The target is a dual specificity protein phosphatase family protein from Halobacteriales, possibly just one domain of it.

Target sequence: MPYNFAPATPDEPTVFGACRPGHRRAPPDDTVVDWLSFADDRGIDRVCCLLDGAHLSHYDDLLGTYRDHFGADRVLHAPVTDFEPIDRDLFCDEVLPFLQEADAAGERVLVHCSAGIGRTGHVLALWLVHERGYGLEAAIGAVEAADATRAPLEGGKRLADLRDLRCAD

Starting minibinder: MGRNFESAEELERILEEALEIYRRSGGDVMSERELEDLIRIVAAIEDEDEFEFYREYLESFLRHYRRRLREWRRRR

Co-folded model of the target and the binder:
Amino acid sequence: MPYNFAPATPDEPTVFGACRPGHRRAPPDDTVVDWLSFADDRGIDRVCCLLDGAHLSHYDDLLGTYRDHFGADRVLHAPVTDFEPIDRDLFCDEVLPFLQEADAAGERVLVHCSAGIGRTGHVLALWLVHERGYGLEAAIGAVEAADATRAPLEGGKRLADLRDLRCAD
Amino acid sequence: MGRNFESAEELERILEEALEIYRRSGGDVMSERELEDLIRIVAAIEDEDEFEFYREYLESFLRHYRRRLREWRRRR
Repeated sequence: MPYNFAPATPDEPTVFGACRPGHRRAPPDDTVVDWLSFADDRGIDRVCCLLDGAHLSHYDDLLGTYRDHFGADRVLHAPVTDFEPIDRDLFCDEVLPFLQEADAAGERVLVHCSAGIGRTGHVLALWLVHERGYGLEAAIGAVEAADATRAPLEGGKRLADLRDLRCAD
Repeated sequence: MGRNFESAEELERILEEALEIYRRSGGDVMSERELEDLIRIVAAIEDEDEFEFYREYLESFLRHYRRRLREWRRRR
């Protein structure tokens, strides 16, 4: 799939994963424009960007470009260090509510990191646990079976690490 | 591997280095599951275009685990 793009599971209506613009270079050099056009063609309404400062510095103003395209309230920046789990408060207080709002509105969200493999897989698995009733092992297995390359346990993440990211009711 | 594209040797070297890191640390730096994930990703790469997509990720993977191996050795 272009951009390592797929829904979290084949049946998932809301939450999708992908790589960053320009992760796979393509001619011409308008990689952000092409990525946004692709997202539009797939009905993506919102973006959750997991890039930290290291990859963001490669763009003039990626988040500003996203906000101009989707609208400021449809873009979330939730930076996650490569090969690390997402911070619990960031996921529970920012990412999850953002995804839930989209789900309630019938809108599609593209969650992305650099390659769309580790950090993206991690967040997609957590979404399935919190909103789709998956057990943790089942969520990991479902994300790993996606028509995309995902590794939700990348970087030494353990089941206990993902279990610790459960949000309080 | 049975791959037949220009960068196939580079891909094989990446996999061999990851296997070496795993073996040298006895699983203490890279878990068996992480190695299995890498093997799955490498096995899915069938041509040069696919390899170019994964190149940055594979390089980041090796850079990360080289660093962890160095840190692990200092603590021994």

Nothing here has been measured: the structures and binding outcomes are all computed predictions.

## Variant 1: D37N

The predicted grip of the D37N variant on the target tightens. In the binder's second helix, D37 rests against target A151, with its negative charge near target E144. Asparagine is similar in size but neutral, and only grazes the target's E144, R150 and A151, so the likely benefit is relief from repulsion. This variant becomes our reference, the best design so far and the basis for further replacements.

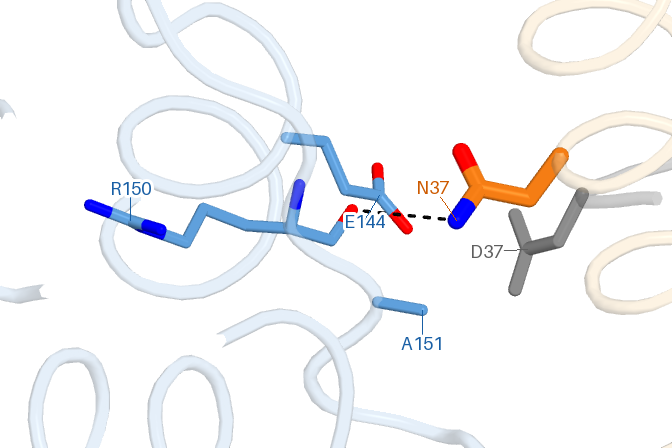
D37N beside target E144, R150 and A151, with the old side chain gray, the new one orange and target residues blue. Each close-up shows one of several predicted models, with close polar atoms joined by dashes; the text follows the consensus of the predictions, so the two can differ.

## Variant 2: F53W and S60R

So here's the deal with F53W plus S60R: the variant is predicted to bind better. Both sit in the binder's third helix. Tryptophan keeps phenylalanine's contacts with target N4, C19 and H23, and its larger ring also reaches A115. Arginine keeps serine's contact with target F83, adding H55 and a salt bridge to D82, though it approaches the positive R119. We can't divide the credit, and both go into the reference.

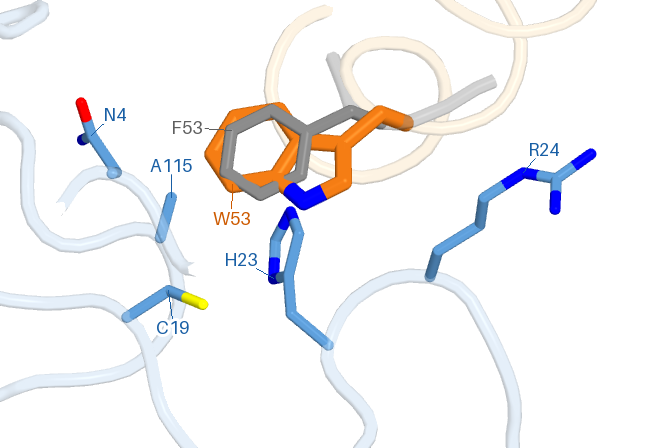
F53W with target N4, C19, H23, R24 and A115.

## Variant 3: Y54L

Next to the reference, the Y54L variant is predicted to bind worse. Y54, in the third helix, lies against target I117 and T149 and hydrogen-bonds to T149. Leucine merely brushes I117, which suggests that it lacks the reach of an aromatic ring. We keep the tyrosine.

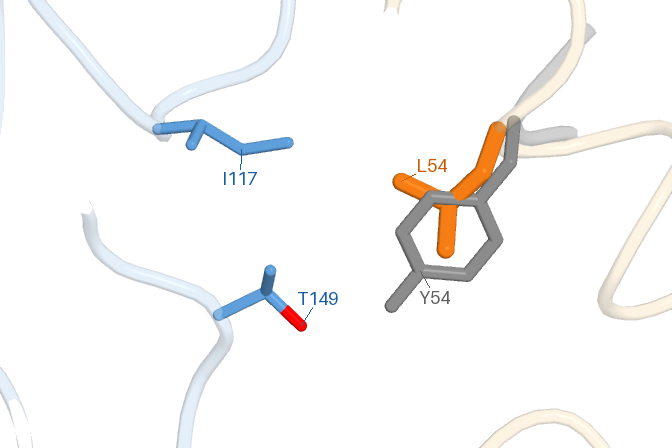
Y54L with target I117 and T149.

## Variant 4: Y65R

With Y65R, the modelled grip loosens. This third-helix tyrosine hydrogen-bonds to the target backbone at G155 and G156. Arginine still leans on G155 but loses that bonding. Glycines leave their backbone exposed, and a hydroxyl on a rigid ring may meet it better than a flexible side chain does. The reference stands.

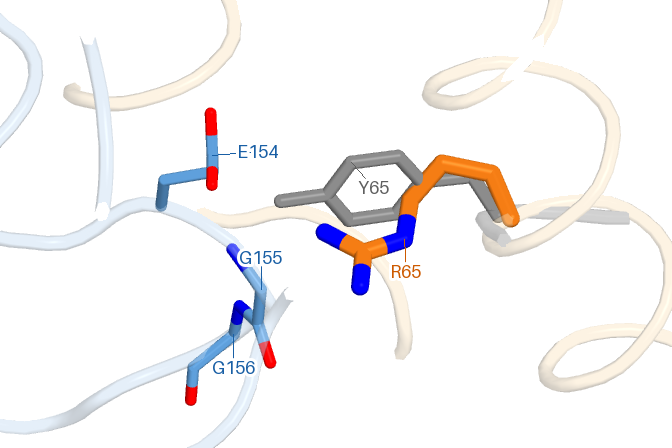
Y65R with target E154, G155 and G156.

## Variant 5: Y57F and F61L

Here's the deal with Y57F plus F61L: predicted binding is far worse. At binder position 57, phenylalanine still nestles against target A115, I117 and E154, but has no hydroxyl to bond with E154. One turn along, leucine makes more contact than F61 did, meeting target F83 and E154. The missing hydroxyl is a plausible culprit, though the pair doesn't isolate it, and binder R33 and W53 also lose polar contacts. Neither replacement is kept.

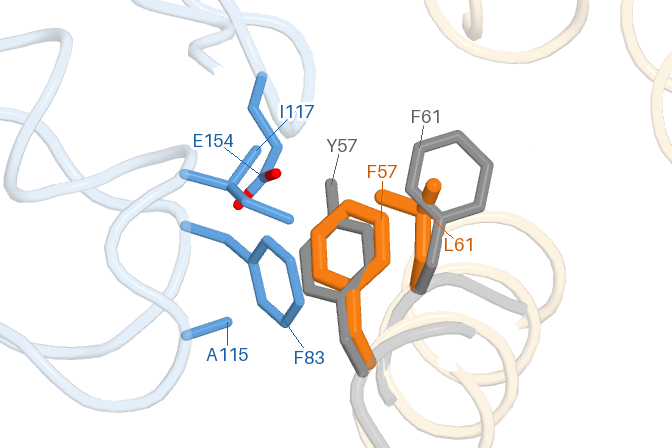
Y57F and F61L with target F83, A115, I117 and E154.

## Variant 6: R33V

Compared with the reference, the R33V variant is expected to bind worse. From the second helix, R33 forms salt bridges with target E137 and E144 and touches L153. Valine preserves only the L153 contact. This acidic patch seems to favor a long, positive side chain, so arginine stays.

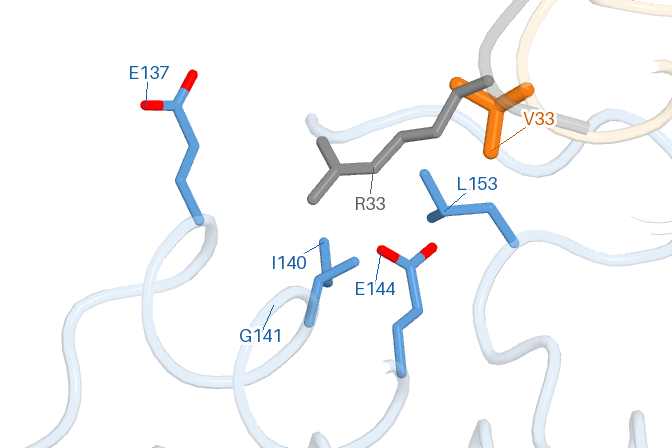
R33V with target E137, I140, G141, E144 and L153.

## Variant 7: R60N

The predicted grip of the R60N variant neither tightens nor loosens appreciably. Asparagine stays against target F83, giving up H55 and the D82 salt bridge, but also removing a positive charge from beside target R119. Perhaps those effects cancel, helped by binder E56 regaining a salt bridge to target R20. The reference keeps R60, though it looks dispensable.

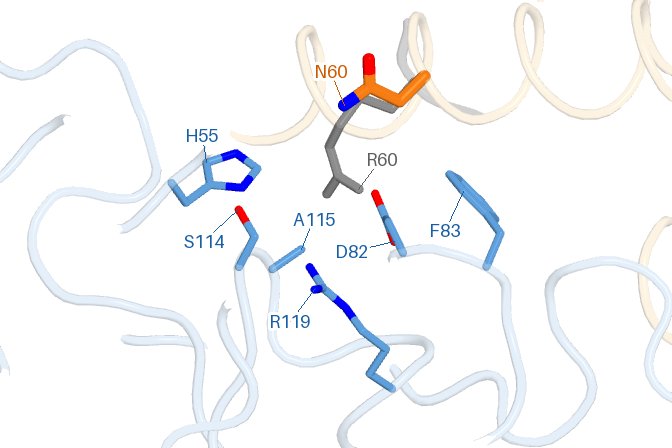
R60N with target H55, D82, F83 and R119.

## Variant 8: E34G and Y54F

Now the deal with E34G plus Y54F: the variant is predicted to bind better. In the second helix, E34 uses its side chain to hydrogen-bond to the target backbone at G155 and G156. Glycine instead bonds backbone to backbone with target L153, and nearby binder M30 and S31 gain contacts with G155, including hydrogen bonds from S31. Removing the side chain may let the two chains draw closer.

Meanwhile, F54 loses the hydrogen bond to target T149 but, unlike leucine, stays against both I117 and T149. The ring seems to matter more than the hydroxyl here. We can't credit either replacement alone, and the pair becomes the new reference.

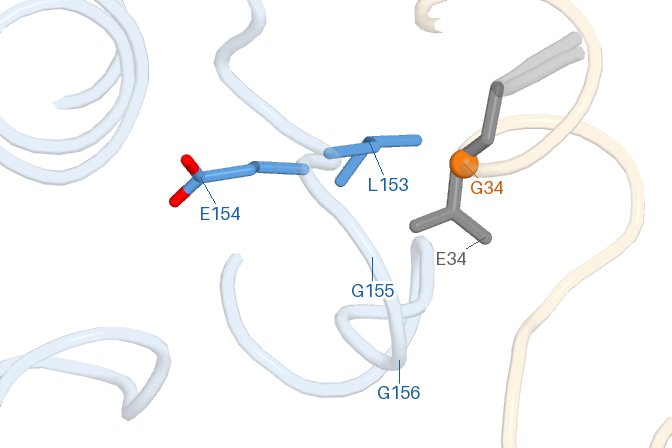
E34G with target L153, E154, G155 and G156.

## Variant 9: G34P

Against this reference, the G34P variant is predicted to bind worse. Proline has no backbone NH to donate, and its ring adds bulk. The hydrogen bond to target L153 disappears, leaving only glancing contact with L153 through G155, and binder G27, M30 and S31 lose contacts too. That fits the idea of a close backbone approach, and we keep glycine.

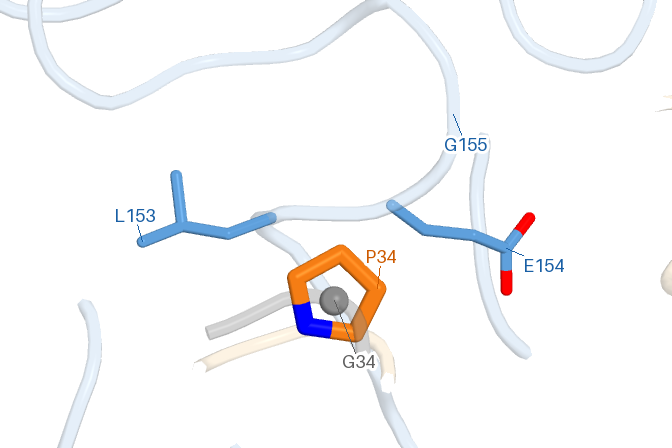
G34P with target L153, E154 and G155.

## Variant 10: Y57D and R60F

With Y57D and R60F together, the predicted grip loosens drastically. The variant can't be placed reliably on the target, so we can reason only from the old contacts. Aspartate would remove the ring lying against target A115 and I117 and put negative charge near E154. Phenylalanine could not form the salt bridge to target D82. Since R60N was tolerated, suspicion falls more on Y57D, without proof. Both are dropped.

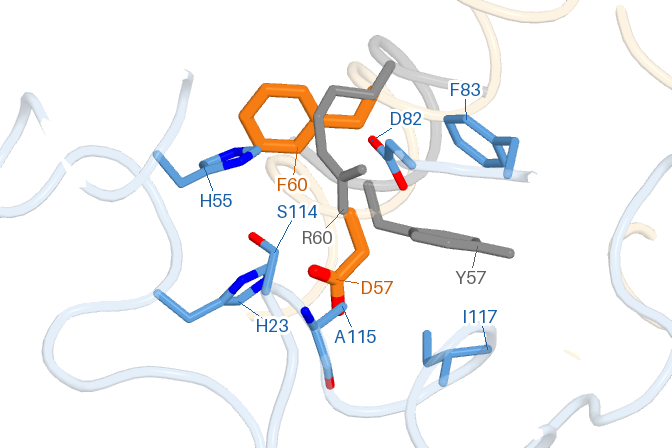
Y57D and R60F laid onto the reference's pose, with target H55, D82, F83, A115 and I117.

## Variant 11: D28R and W53F

The deal with D28R plus W53F is that predicted binding stays about the same. In the loop before the second helix, D28 hydrogen-bonds through its backbone to target R158, which arginine only skims. At binder position 53, phenylalanine trades target A115 for R24 and a backbone hydrogen bond to H23, keeping N4 and C19. Either ring seems acceptable, though the replacements could be offsetting each other. The reference is unchanged.

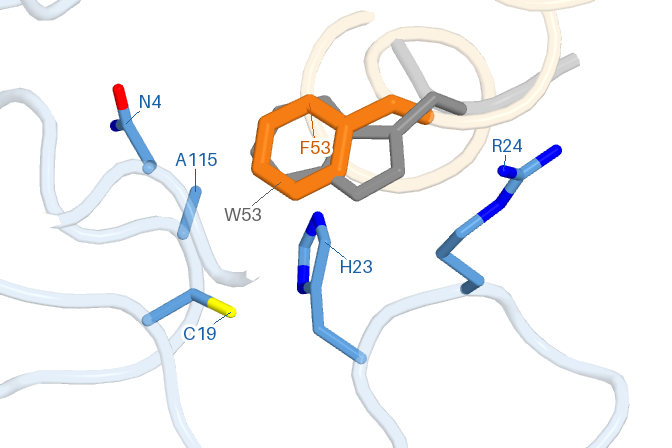
W53F with target N4, C19, H23, R24 and A115.

## Variant 12: R60S and Y65F

Next to the reference, the variant with R60S and Y65F is expected to bind worse. Serine retains target F83 but loses H55 and D82. F65 touches target G155 and G156, but leaves F83 and cannot hydrogen-bond to G156. Binder R68 also loses its salt bridge to target E84. The earlier results at these positions make the lost hydroxyl the likelier cause. We carry neither forward.

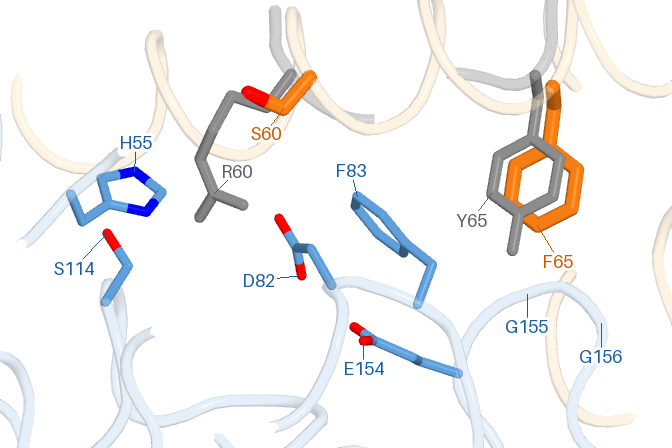
R60S and Y65F with target H55, D82, F83, G155 and G156.

## Variant 13: E52D

The modelled grip of the E52D variant is essentially unchanged. E52, in the third helix, has no lasting contact with the target, and the shorter aspartate only just reaches target R24. With the charge preserved and so little contact at stake, that is unsurprising. E52 stays.

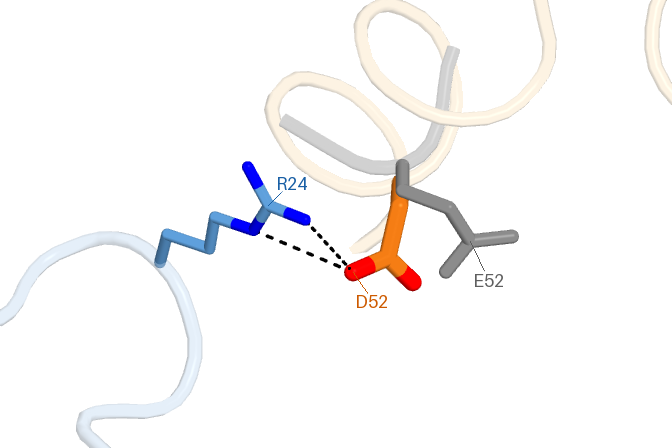
E52D with target R24.

## Variant 14: D28E

Here's the deal with the D28E variant: it is predicted to bind worse. Glutamate lengthens this loop side chain while keeping both its charge and the backbone hydrogen bond to target R158. The contacts don't explain the decline. We keep D28.

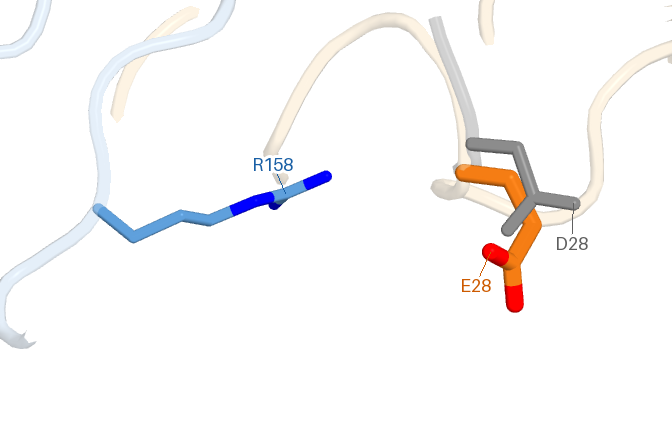
D28E with target R158.

## Variant 15: Y65F

Beside the reference, Y65F on its own is predicted to bind far worse. Tyrosine lies against target F83 and G155 and hydrogen-bonds to G156, whereas phenylalanine holds no consistent contact here. Binder G27 and S31 also lose hydrogen bonds to target R158 and G155, despite new contacts for binder R33 and N37. The hydroxyl may therefore help seat this whole region, although it is unclear why the decline was milder alongside R60S. Y65 remains.

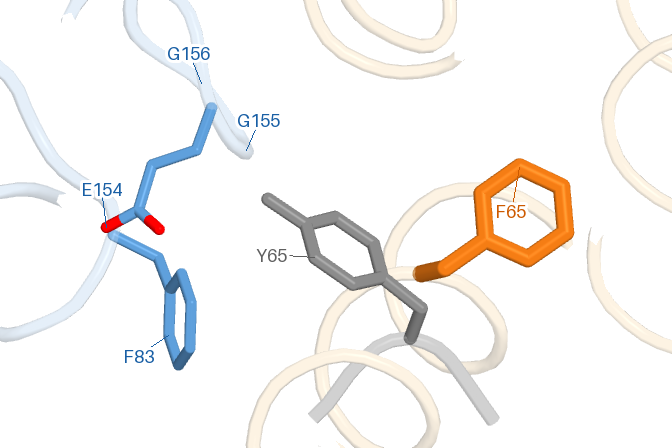
Y65F with target F83, E154, G155 and G156.

## Variant 16: G27A

The predicted grip of the G27A variant loosens sharply. Alanine keeps this loop position's backbone hydrogen bond to target R158, but binder S31 loses its bonds to target G155 and K157, and binder R68 ends up near the similarly charged R158. Glycine allows backbone angles that alanine disfavors, so the added methyl may reshape the loop. The reference keeps G27.

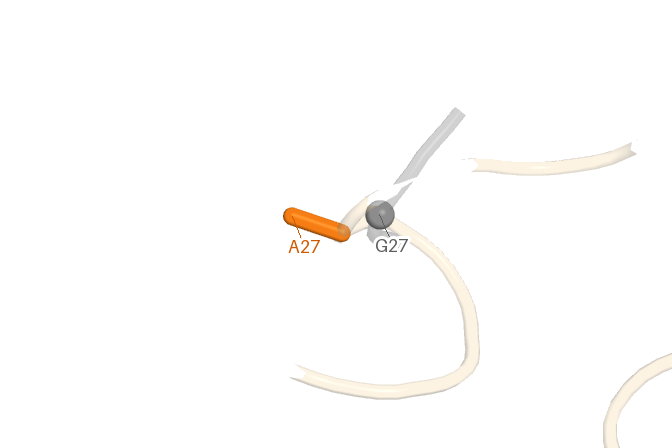
G27A, with no target residue near enough to be drawn.

## Variant 17: R40K and E59W

And the deal with R40K plus E59W: predicted binding is far worse. R40, in the second helix, hydrogen-bonds to the backbone of target R150, while E59, in the third, forms a salt bridge with target R25. Neither newcomer keeps a stable contact. Lysine lacks arginine's broad hydrogen-bonding head, and tryptophan lacks glutamate's charge. Either loss could matter, and both replacements are set aside.

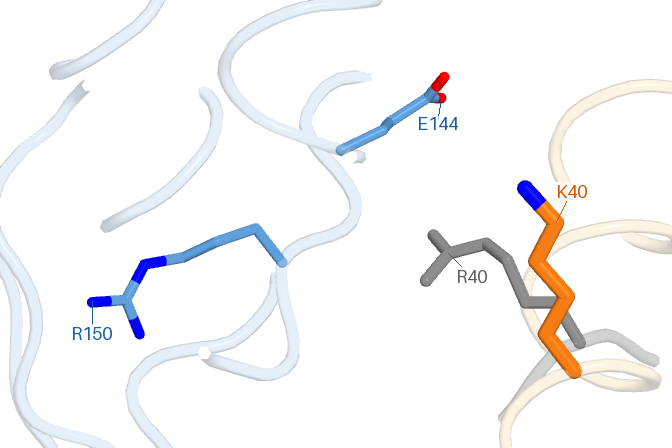
R40K with target E144 and R150.

## Variant 18: H64E

Relative to the reference, the H64E variant is predicted to bind far worse. H64, in the third helix, rests against target F83. Glutamate keeps that contact but brings negative charge near target E84, and binder S31 again loses its bonds to target G155 and K157. Repulsion is a reasonable explanation, echoing D37 beside target E144. Histidine stays.

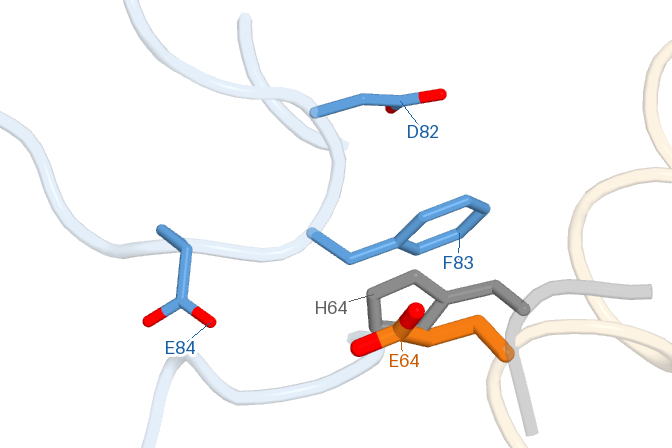
H64E with target D82, F83 and E84.

## The overall best design

The best design is variant 8, carrying E34G, D37N, F53W, Y54F and S60R. It is predicted to bind far better than the start, with a confidently modelled interface.

Final sequence: MGRNFESAEELERILEEALEIYRRSGGDVMSERGLENLIRIVAAIEDEDEFEWFREYLERFLRHYRRRLREWRRRR

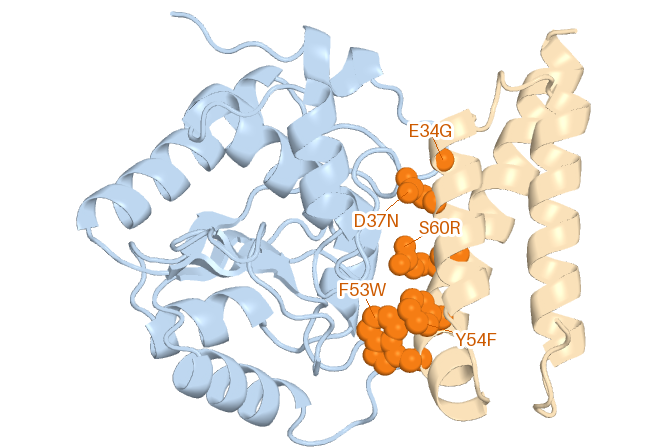
The final complex, with the target pale blue, the binder pale orange and side chains that differ from the start as orange spheres.

## What this target wants

The predictions favor a close backbone fit against the target loop from L153 to R158. On the binder, that means glycine at 27 and 34, aspartate over glutamate at 28, S31 free to hydrogen-bond, and a tyrosine hydroxyl at 65.

They also favor aromatic rings along the binder's third helix: tryptophan or phenylalanine at 53 against target N4, C19 and H23, and phenylalanine or tyrosine at 54 against I117 and T149. Tyrosine looks safest at 57, facing target A115, I117 and E154, though it was only ever changed in pairs.

As for charge, the predictions favor binder R33 opposite target E137 and E144, neutral asparagine at 37, and histidine at 64. R40 and E59 are worth retaining, though their contributions were never separated. Position 60 accepts arginine or asparagine, and 52 accepts either acid. The things to avoid are negative charge beside target E144 or E84, proline at binder position 34, leucine at 54, and replacements that pull S31 away from the target's backbone.